The target is an HD domain-containing protein, with this sequence: MDNEKLYEDMKPKEKFEVLWAESGLADRPGAENLWQQMVTLGFFEKPASIKHHSNHPGGLCEHSVCVAEAAMELCRTNHAFKKCHRNEVLAAALLHDYCKVGKYRDKGKGEYEYFDAGLVGHGEGSVIMAQQYIKLTAREIVAIRWHMGAYSGSQDWDTLSAVYDRYPEALCLHFADMIATHYDEVPF

The starting design was a 63-residue minibinder: MEGLSPEKQRRVRKAIVWLEEQRVFLKRIAEDSAGNPDPDSFNESDARETLASLATIVFKEIL

The two are predicted to dock like this:
Amino acid sequence: MDNEKLYEDMKPKEKFEVLWAESGLADRPGAENLWQQMVTLGFFEKPASIKHHSNHPGGLCEHSVCVAEAAMELCRTNHAFKKCHRNEVLAAALLHDYCKVGKYRDKGKGEYEYFDAGLVGHGEGSVIMAQQYIKLTAREIVAIRWHMGAYSGSQDWDTLSAVYDRYPEALCLHFADMIATHYDEVPF
Amino acid sequence: MEGLSPEKQRRVRKAIVWLEEQRVFLKRIAEDSAGNPDPDSFNESDARETLASLATIVFKEIL
Repeated sequence: MDNEKLYEDMKPKEKFEVLWAESGLADRPGAENLWQQMVTLGFFEKPASIKHHSNHPGGLCEHSVCVAEAAMELCRTNHAFKKCHRNEVLAAALLHDYCKVGKYRDKGKGEYEYFDAGLVGHGEGSVIMAQQYIKLTAREIVAIRWHMGAYSGSQDWDTLSAVYDRYPEALCLHFADMIATHYDEVPF
Repeated sequence: MEGLSPEKQRRVRKAIVWLEEQRVFLKRIAEDSAGNPDPDSFNESDARETLASLATIVFKEIL
């Protein structure tokens, strides 16, 4: 990397673009159309949450980048996650919250209100929306579908055990999401 | 916790509580997988290693 701009100095959308390429998403048939749909739906401008950290304009993109970074650190440092297919974990991290573009309405002047019209699960919604444009792998689908992990509801915990036995990527993404969510509370 | 700012002390305490919650969850996953004959199934050793990695990452971010 030259000295003009380091990754660490990039804005969240710029980091997202680097990670989009590194994940291999940029090379998939339909990826340009998905990117344009994300721009059109406000993925890079909407908050990740109304009431929590990343509740500012651009927070959805920023959160997705933080999750991706935490996931890559887990894959690098944790023996149980070294067997993960890292590009697929990265792709899943970038897309796991995509459905949230449909859960906030613009009130004007960069303010948003929560409006959940979705009747499907949060992870299912992101998979459905992304697959209108690109083909996701089984590992990516499962990781996105189950990324809520411990917070999926107690009725799902038996299924989660089976998921994690076959797809360490799903557990990795779950913890990456929790790391990014819970420890981003420090004021900037 | 000596020498840490009040903000860092608060974050450390929150991290400890969060890590205990993850320990309970990981223990449940490992216990549920104990009857699985697959040698690659998530087990107690994986649970301990995962928790250690979470702690390392979290405290690296705080400290």

All structures and binding effects described here were predicted by computation, and none was measured experimentally.

## Design 1: position 33

Mutating the binder from S to Y at position 33 was predicted to impair binding. S33, at the end of the first helix, had donated a hydrogen bond to target D165. With tyrosine there, the complex could not be modelled reliably. A plausible reading is that the bulky ring could not put its hydroxyl where the short serine did. The starting design remained the parent, meaning the best design so far and the base for the next mutation.

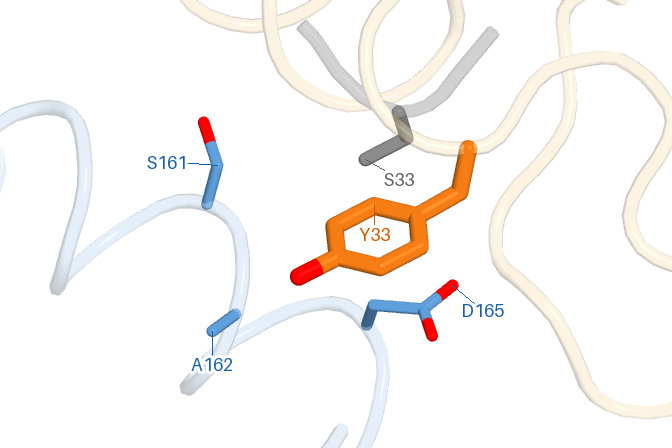
S to Y at binder position 33, with the old side chain in gray, the new one in orange and target S161, A162 and D165 in blue. In every panel, a dashed line is a polar contact in that particular model; only those that persist from model to model count as bonds in the text.

## Design 2: position 50

T to N at position 50, in the second helix, ranked far worse than the parent. The threonine had rested against target F81 and F175, while the variant had no dependable bound arrangement. Asparagine lacks threonine's methyl group and brings a polar amide, which probably suited these aromatic neighbors poorly.

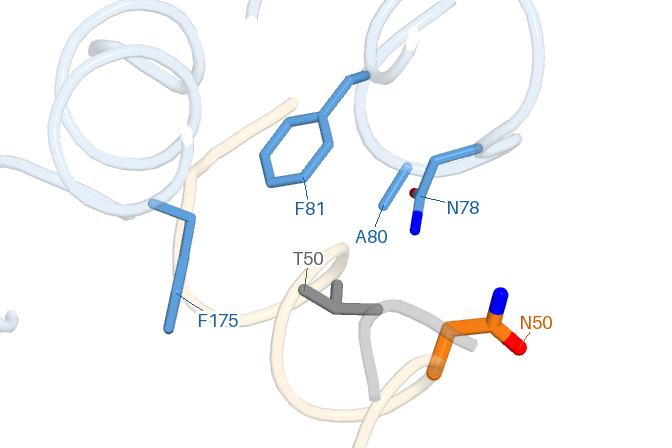
T to N at position 50, overlaid on the parent's pose, with target N78, A80, F81 and F175.

## Design 3: position 49

With E to I at position 49, the design was expected to be a weaker binder. In the second helix, E49 had lain against target N78 and H79, hydrogen bonding to the backbone of H79 and, through its own backbone, to N78. The variant's placement was uncertain, but an isoleucine side chain cannot form hydrogen bonds, so losing the link to H79 may have contributed.

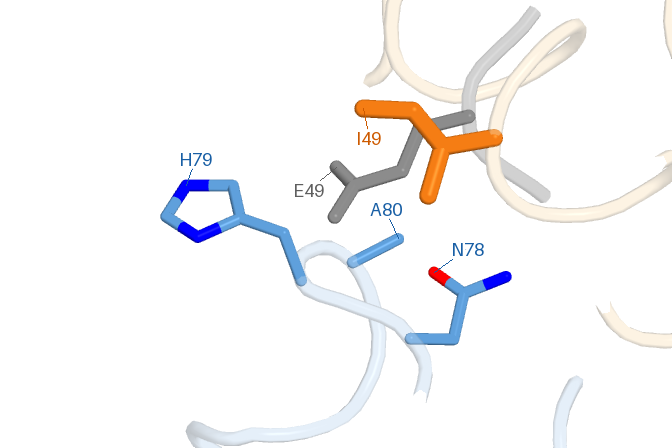
E to I at position 49, beside target N78, H79 and A80.

## Design 4: position 26

Changing L to M at position 26, in the first helix, left predicted binding about the same. Both side chains touched target F175, suggesting that either hydrophobic shape could cover this part of the ring. Hydrogen bonds appeared from binder E21 to target Y151 and from binder T50 to target N78, without a net benefit. The parent kept its leucine.

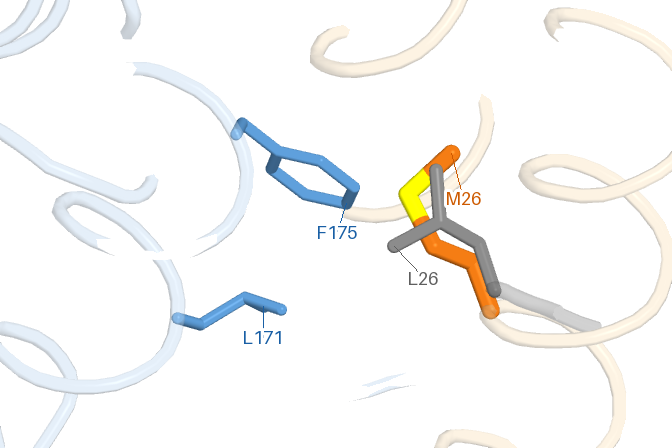
L to M at position 26, near target L171 and F175.

## Design 5: position 60

K to R at position 60 was predicted to improve binding greatly. The lysine, near the end of the second helix, had made no consistent contact with the target, whereas arginine formed a salt bridge with target E73. Both residues are positive, so the gain probably came from geometry: arginine reaches slightly farther, and its flat guanidinium group pairs well with a carboxylate. This design became the parent.

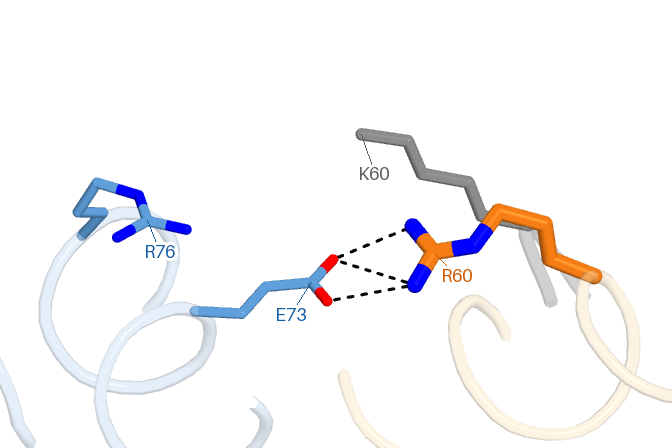
K to R at position 60, with target E73 and R76.

## Design 6: position 18

W to Y at position 18 ranked far worse than the new parent. From the first helix, W18 had spanned target M178 and Y183. Tyrosine stayed against M178 and hydrogen bonded to its backbone, but no longer reached Y183.

Other contacts shifted too. Among them, binder Q22 left target F175 and bonded to target Y151, and binder S41 lost its hydrogen bond to target D165. The new polar contacts apparently could not replace the broad nonpolar face of the indole, and W18 was retained.

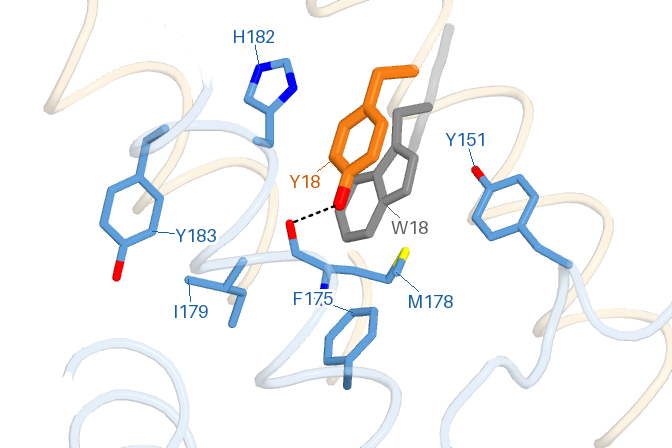
W to Y at position 18, among target residues including Y151, F175, M178 and Y183.

## Design 7: position 57

The mutation of I to L at position 57, in the second helix, was predicted to impair binding severely. Leucine touched target E73, L74 and I179 just as isoleucine had, and binder W18 gained a hydrogen bond to target Y151. These contacts do not explain the loss. The two isomers branch at different carbons, so a subtle mismatch in shape is possible.

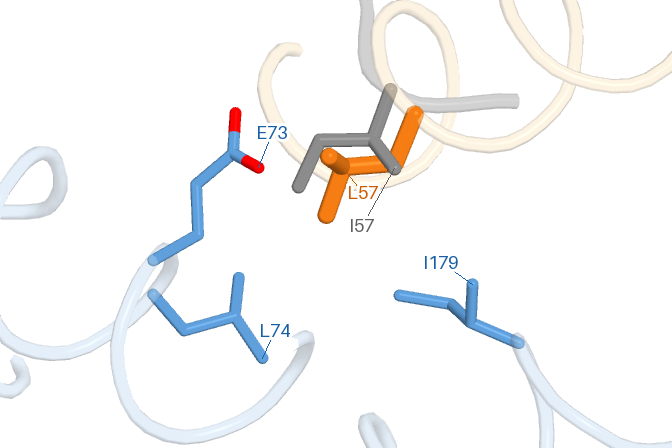
I to L at position 57, against target E73, L74 and I179.

## Design 8: position 57

I to M at position 57 ranked about level with the parent. Methionine preserved the contacts with target E73, L74 and I179 and extended to target A70. Elsewhere, binder W18 bonded to target Y151, while binder I29 lost touch with target S161. The flexible, unbranched chain may have adapted to the site in a way leucine could not, but it offered no clear advantage and was not carried forward.

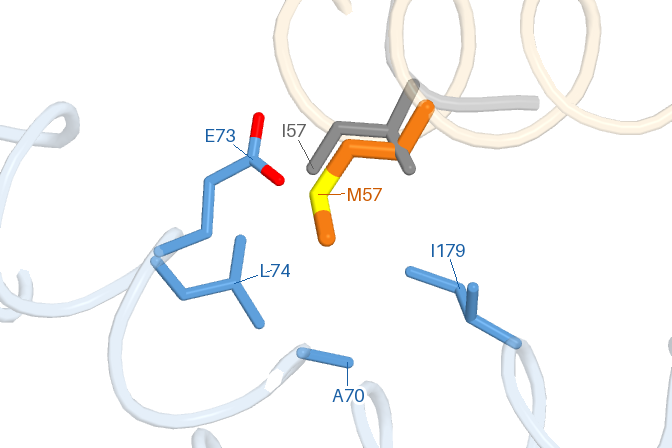
I to M at position 57, with target A70, E73, L74 and I179.

## Design 9: position 57

A much weaker binder was expected from I to E at position 57. No trustworthy pose emerged, so the explanation rests on where the isoleucine had sat. Glutamate would put a negative charge beside the target's nonpolar L74 and I179 and its acidic E73. That probably combined the cost of stripping water from a carboxylate with repulsion between like charges.

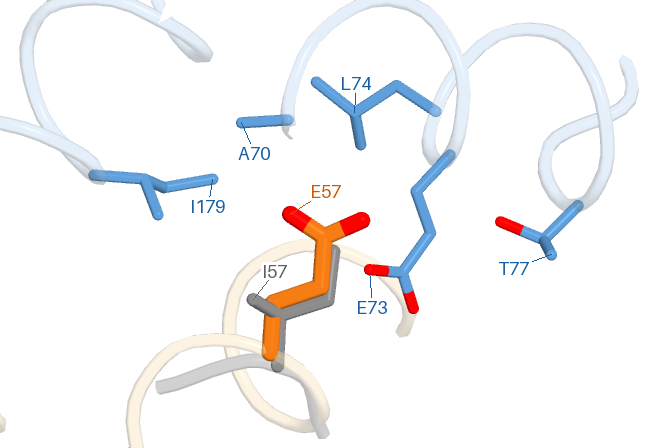
I to E at position 57, superimposed on the parent's pose, with target A70, E73, L74, T77 and I179.

## Design 10: position 17

V to P at position 17 ranked worse. Neither residue made lasting contact with the target, although binder R11 picked up a contact with target F188 in the variant. The likely cause lay within the binder. Proline lacks the backbone NH needed for helical hydrogen bonding, and it could have distorted the first helix right next to W18.

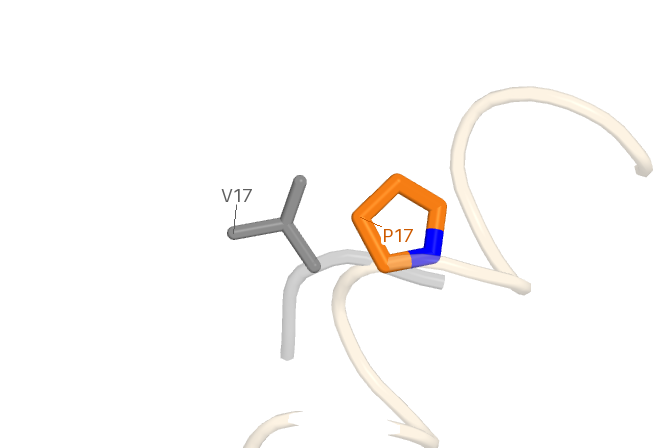
V to P at position 17, with no target residue near enough to be shown.

## Design 11: position 10

Switching R to Y at position 10 was predicted to impair binding. Early in the first helix, the arginine had only grazed target D184, and tyrosine made similarly marginal contact with target V186. Binder W18 gained a contact with target F188, while binder V58 came away from target Y183. That shift, or the removal of a positive charge near an acidic residue, may have mattered, though such faint contacts at position 10 leave the cause unclear.

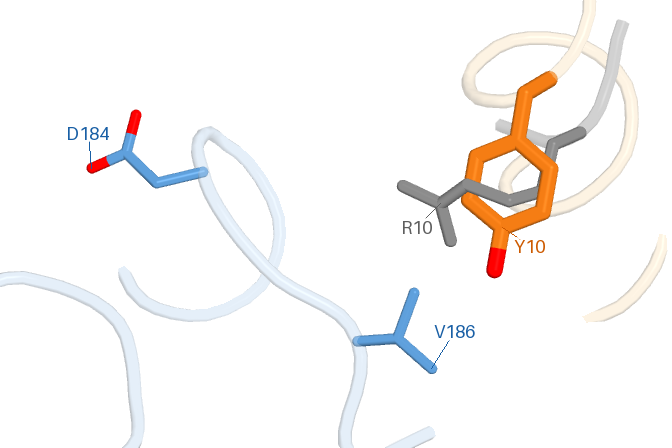
R to Y at position 10, near target D184 and V186.

## Design 12: position 14

The design carrying K to N at position 14, also in the first helix, was expected to be a weaker binder. In the parent, K14 lay against target D184, whereas asparagine touched target F188. Binder R10 and W18 also engaged F188, and binder V58 again lost target Y183. As in the previous design, new contacts with the target's terminal residue seemed a poor trade for a positive charge and packing against Y183.

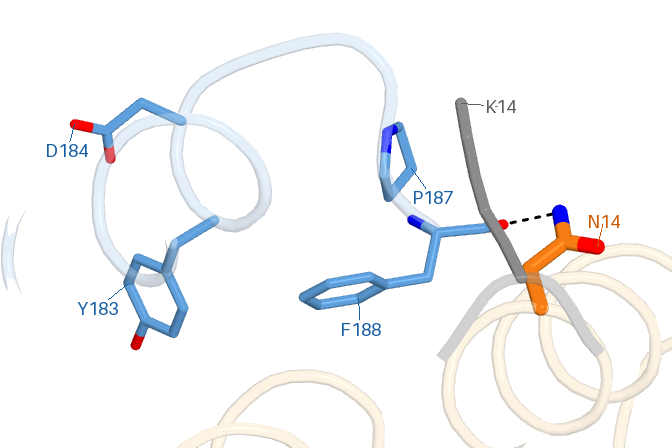
K to N at position 14, with target Y183, D184, P187 and F188.

## Design 13: position 22

Q to M at position 22 ranked far worse than the parent. The glutamine, midway along the first helix, had leaned on target F175, and the variant could not be placed with confidence. Methionine would ordinarily suit an aromatic neighbor, so the known contact does not account for this result.

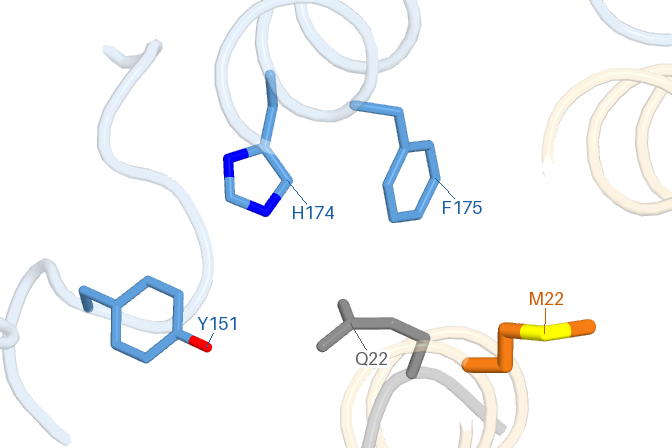
Q to M at position 22, laid over the parent's pose, with target Y151, H174 and F175.

## Design 14: position 57

Shortening I to A at position 57 was predicted to impair binding. Alanine still touched target I179 but fell short of E73 and L74, and binder S41 lost its hydrogen bond to target D165. The small side chain probably left the site underfilled. Still, the penalty was milder than with leucine or glutamate, suggesting that empty space cost less here than an ill-fitting shape or charge.

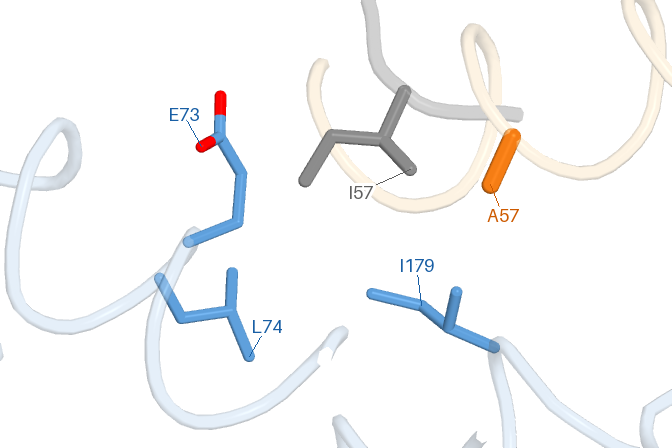
I to A at position 57, beside target E73, L74 and I179.

## Design 15: position 61

With E to R at position 61, the design was expected to be a much stronger binder. The glutamate, at the end of the second helix, had only brushed target I179, H182 and Y183. Arginine formed salt bridges with target E73 and D184 and lay along I179, Y183 and D184. Reversing the charge probably turned an unfavorable approach to acidic residues into an attraction, with the long side chain adding packing.

Among other shifts, binder T50 gained a hydrogen bond to target N78, and binder R28 lost its salt bridge to target D158. This design, carrying both R60 and R61, became the parent.

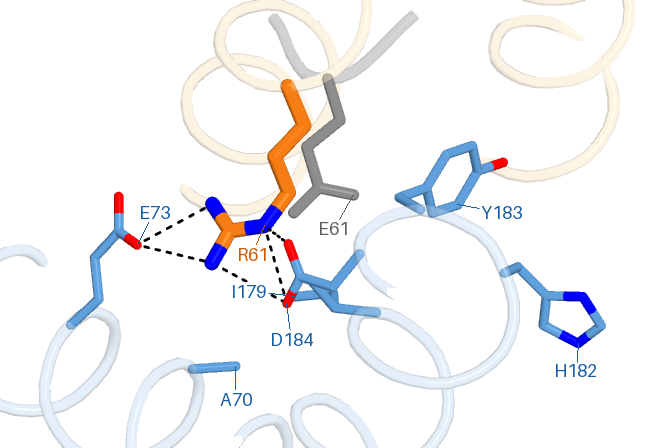
E to R at position 61, among target A70, E73, I179, H182, Y183 and D184.

## Design 16: position 61

R to M at position 61 ranked far worse than that parent. Methionine kept the packing against target I179 and Y183 but could not form the salt bridges to E73 and D184. Binder R28 regained its salt bridge to target D158, while binder A15 lost target Y183 and the contacts of binder F25 shifted. The comparison suggests that a long side chain alone was insufficient and that arginine's charged tip supplied much of its value. R61 stayed.

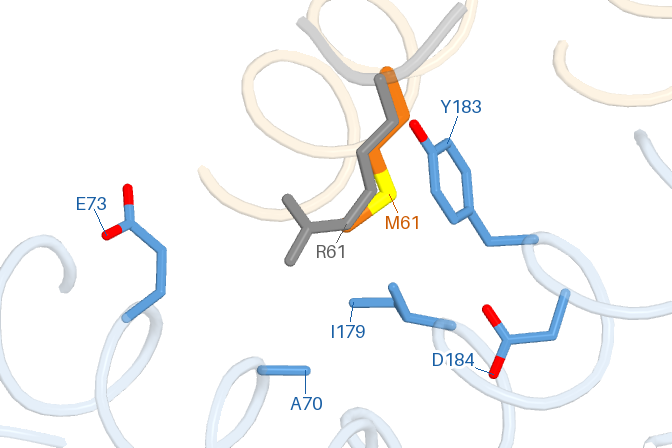
R to M at position 61, with target A70, E73, I179, Y183 and D184.

## Design 17: position 42

Mutating F to M at position 42, in the loop between the binder's helices, was predicted to impair binding sharply. The backbone hydrogen bond to target D165 survived, but the packing that phenylalanine had provided against D165 and L171 disappeared. Binder D46 also lost target A80, while binder D40 gained a contact with target K83. The rigid ring probably seated the loop on the target in a way the flexible methionine did not.

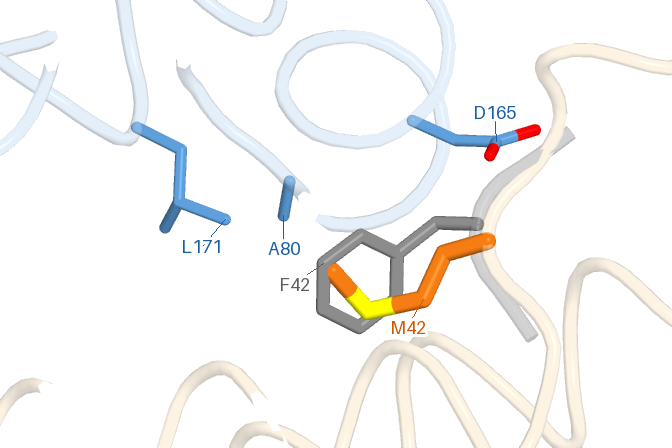
F to M at position 42, near target A80, D165 and L171.

## Design 18: position 25

F to K at position 25, in the first helix, left predicted binding essentially unchanged. Phenylalanine had nestled among target W157, Y164, L171, H174 and F175. Lysine kept the contact with W157 and hydrogen bonded to H174. That bond, perhaps with an attraction between the positive charge and nearby aromatic rings, may have offset the lost packing, though the contacts do not fully explain the tolerance. The parent kept F25.

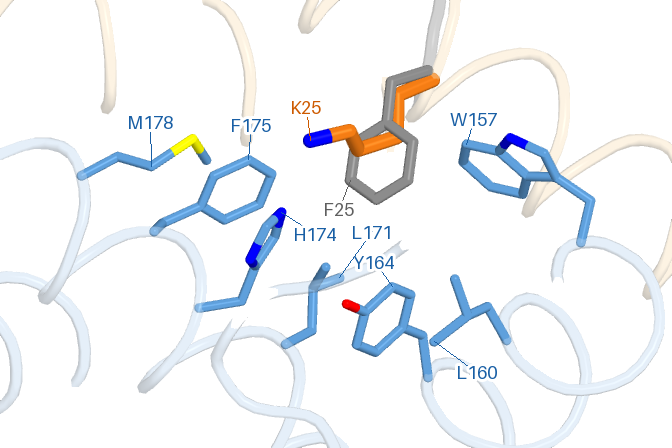
F to K at position 25, among target residues including W157, Y164, L171, H174 and F175.

## The best design and what the predictions favor

Design 15 ranked best overall and far better than the start, from which it differed by K to R at position 60 and E to R at position 61.

Its sequence was: MEGLSPEKQRRVRKAIVWLEEQRVFLKRIAEDSAGNPDPDSFNESDARETLASLATIVFRRIL

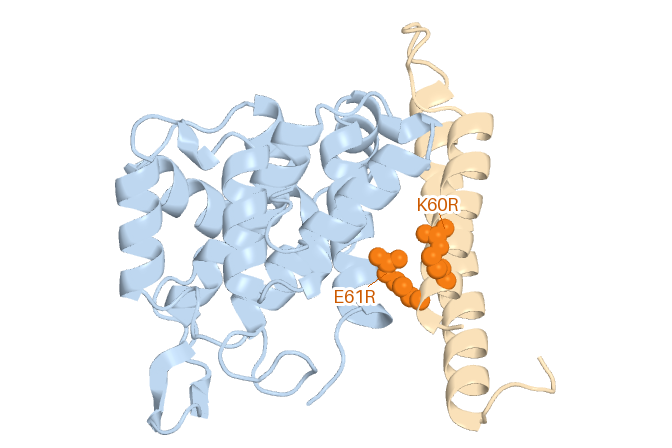
The whole final complex, with the target in pale blue, the binder in pale orange and the changed side chains, R60 and R61, as orange spheres.

The predictions favored arginine at binder positions 60 and 61, where both paired with target E73 and R61 also reached target D184. Lysine at 60 and glutamate or methionine at 61 were much poorer options, which points to a need for both positive charge and suitable reach.

Across the nonpolar part of the interface, they favored particular shapes: binder W18 against target M178 and Y183, binder F42 against target L171, and isoleucine or methionine at binder position 57 against target L74 and I179. Small or polar residues were worth keeping too, namely binder Q22 and T50 beside target F175, binder S33 at target D165, and binder E49 at target N78 and H79, although each was compared with only one alternative. There was more freedom at binder position 26, which accepted methionine, and at 25, which accepted lysine.

The predictions argued against proline within the first helix, against replacing the basic residues at binder positions 10 and 14, and against leucine, alanine or glutamate at 57. They also favored caution with seemingly conservative swaps, since W to Y at position 18 and I to L at position 57 both brought large losses in predicted binding.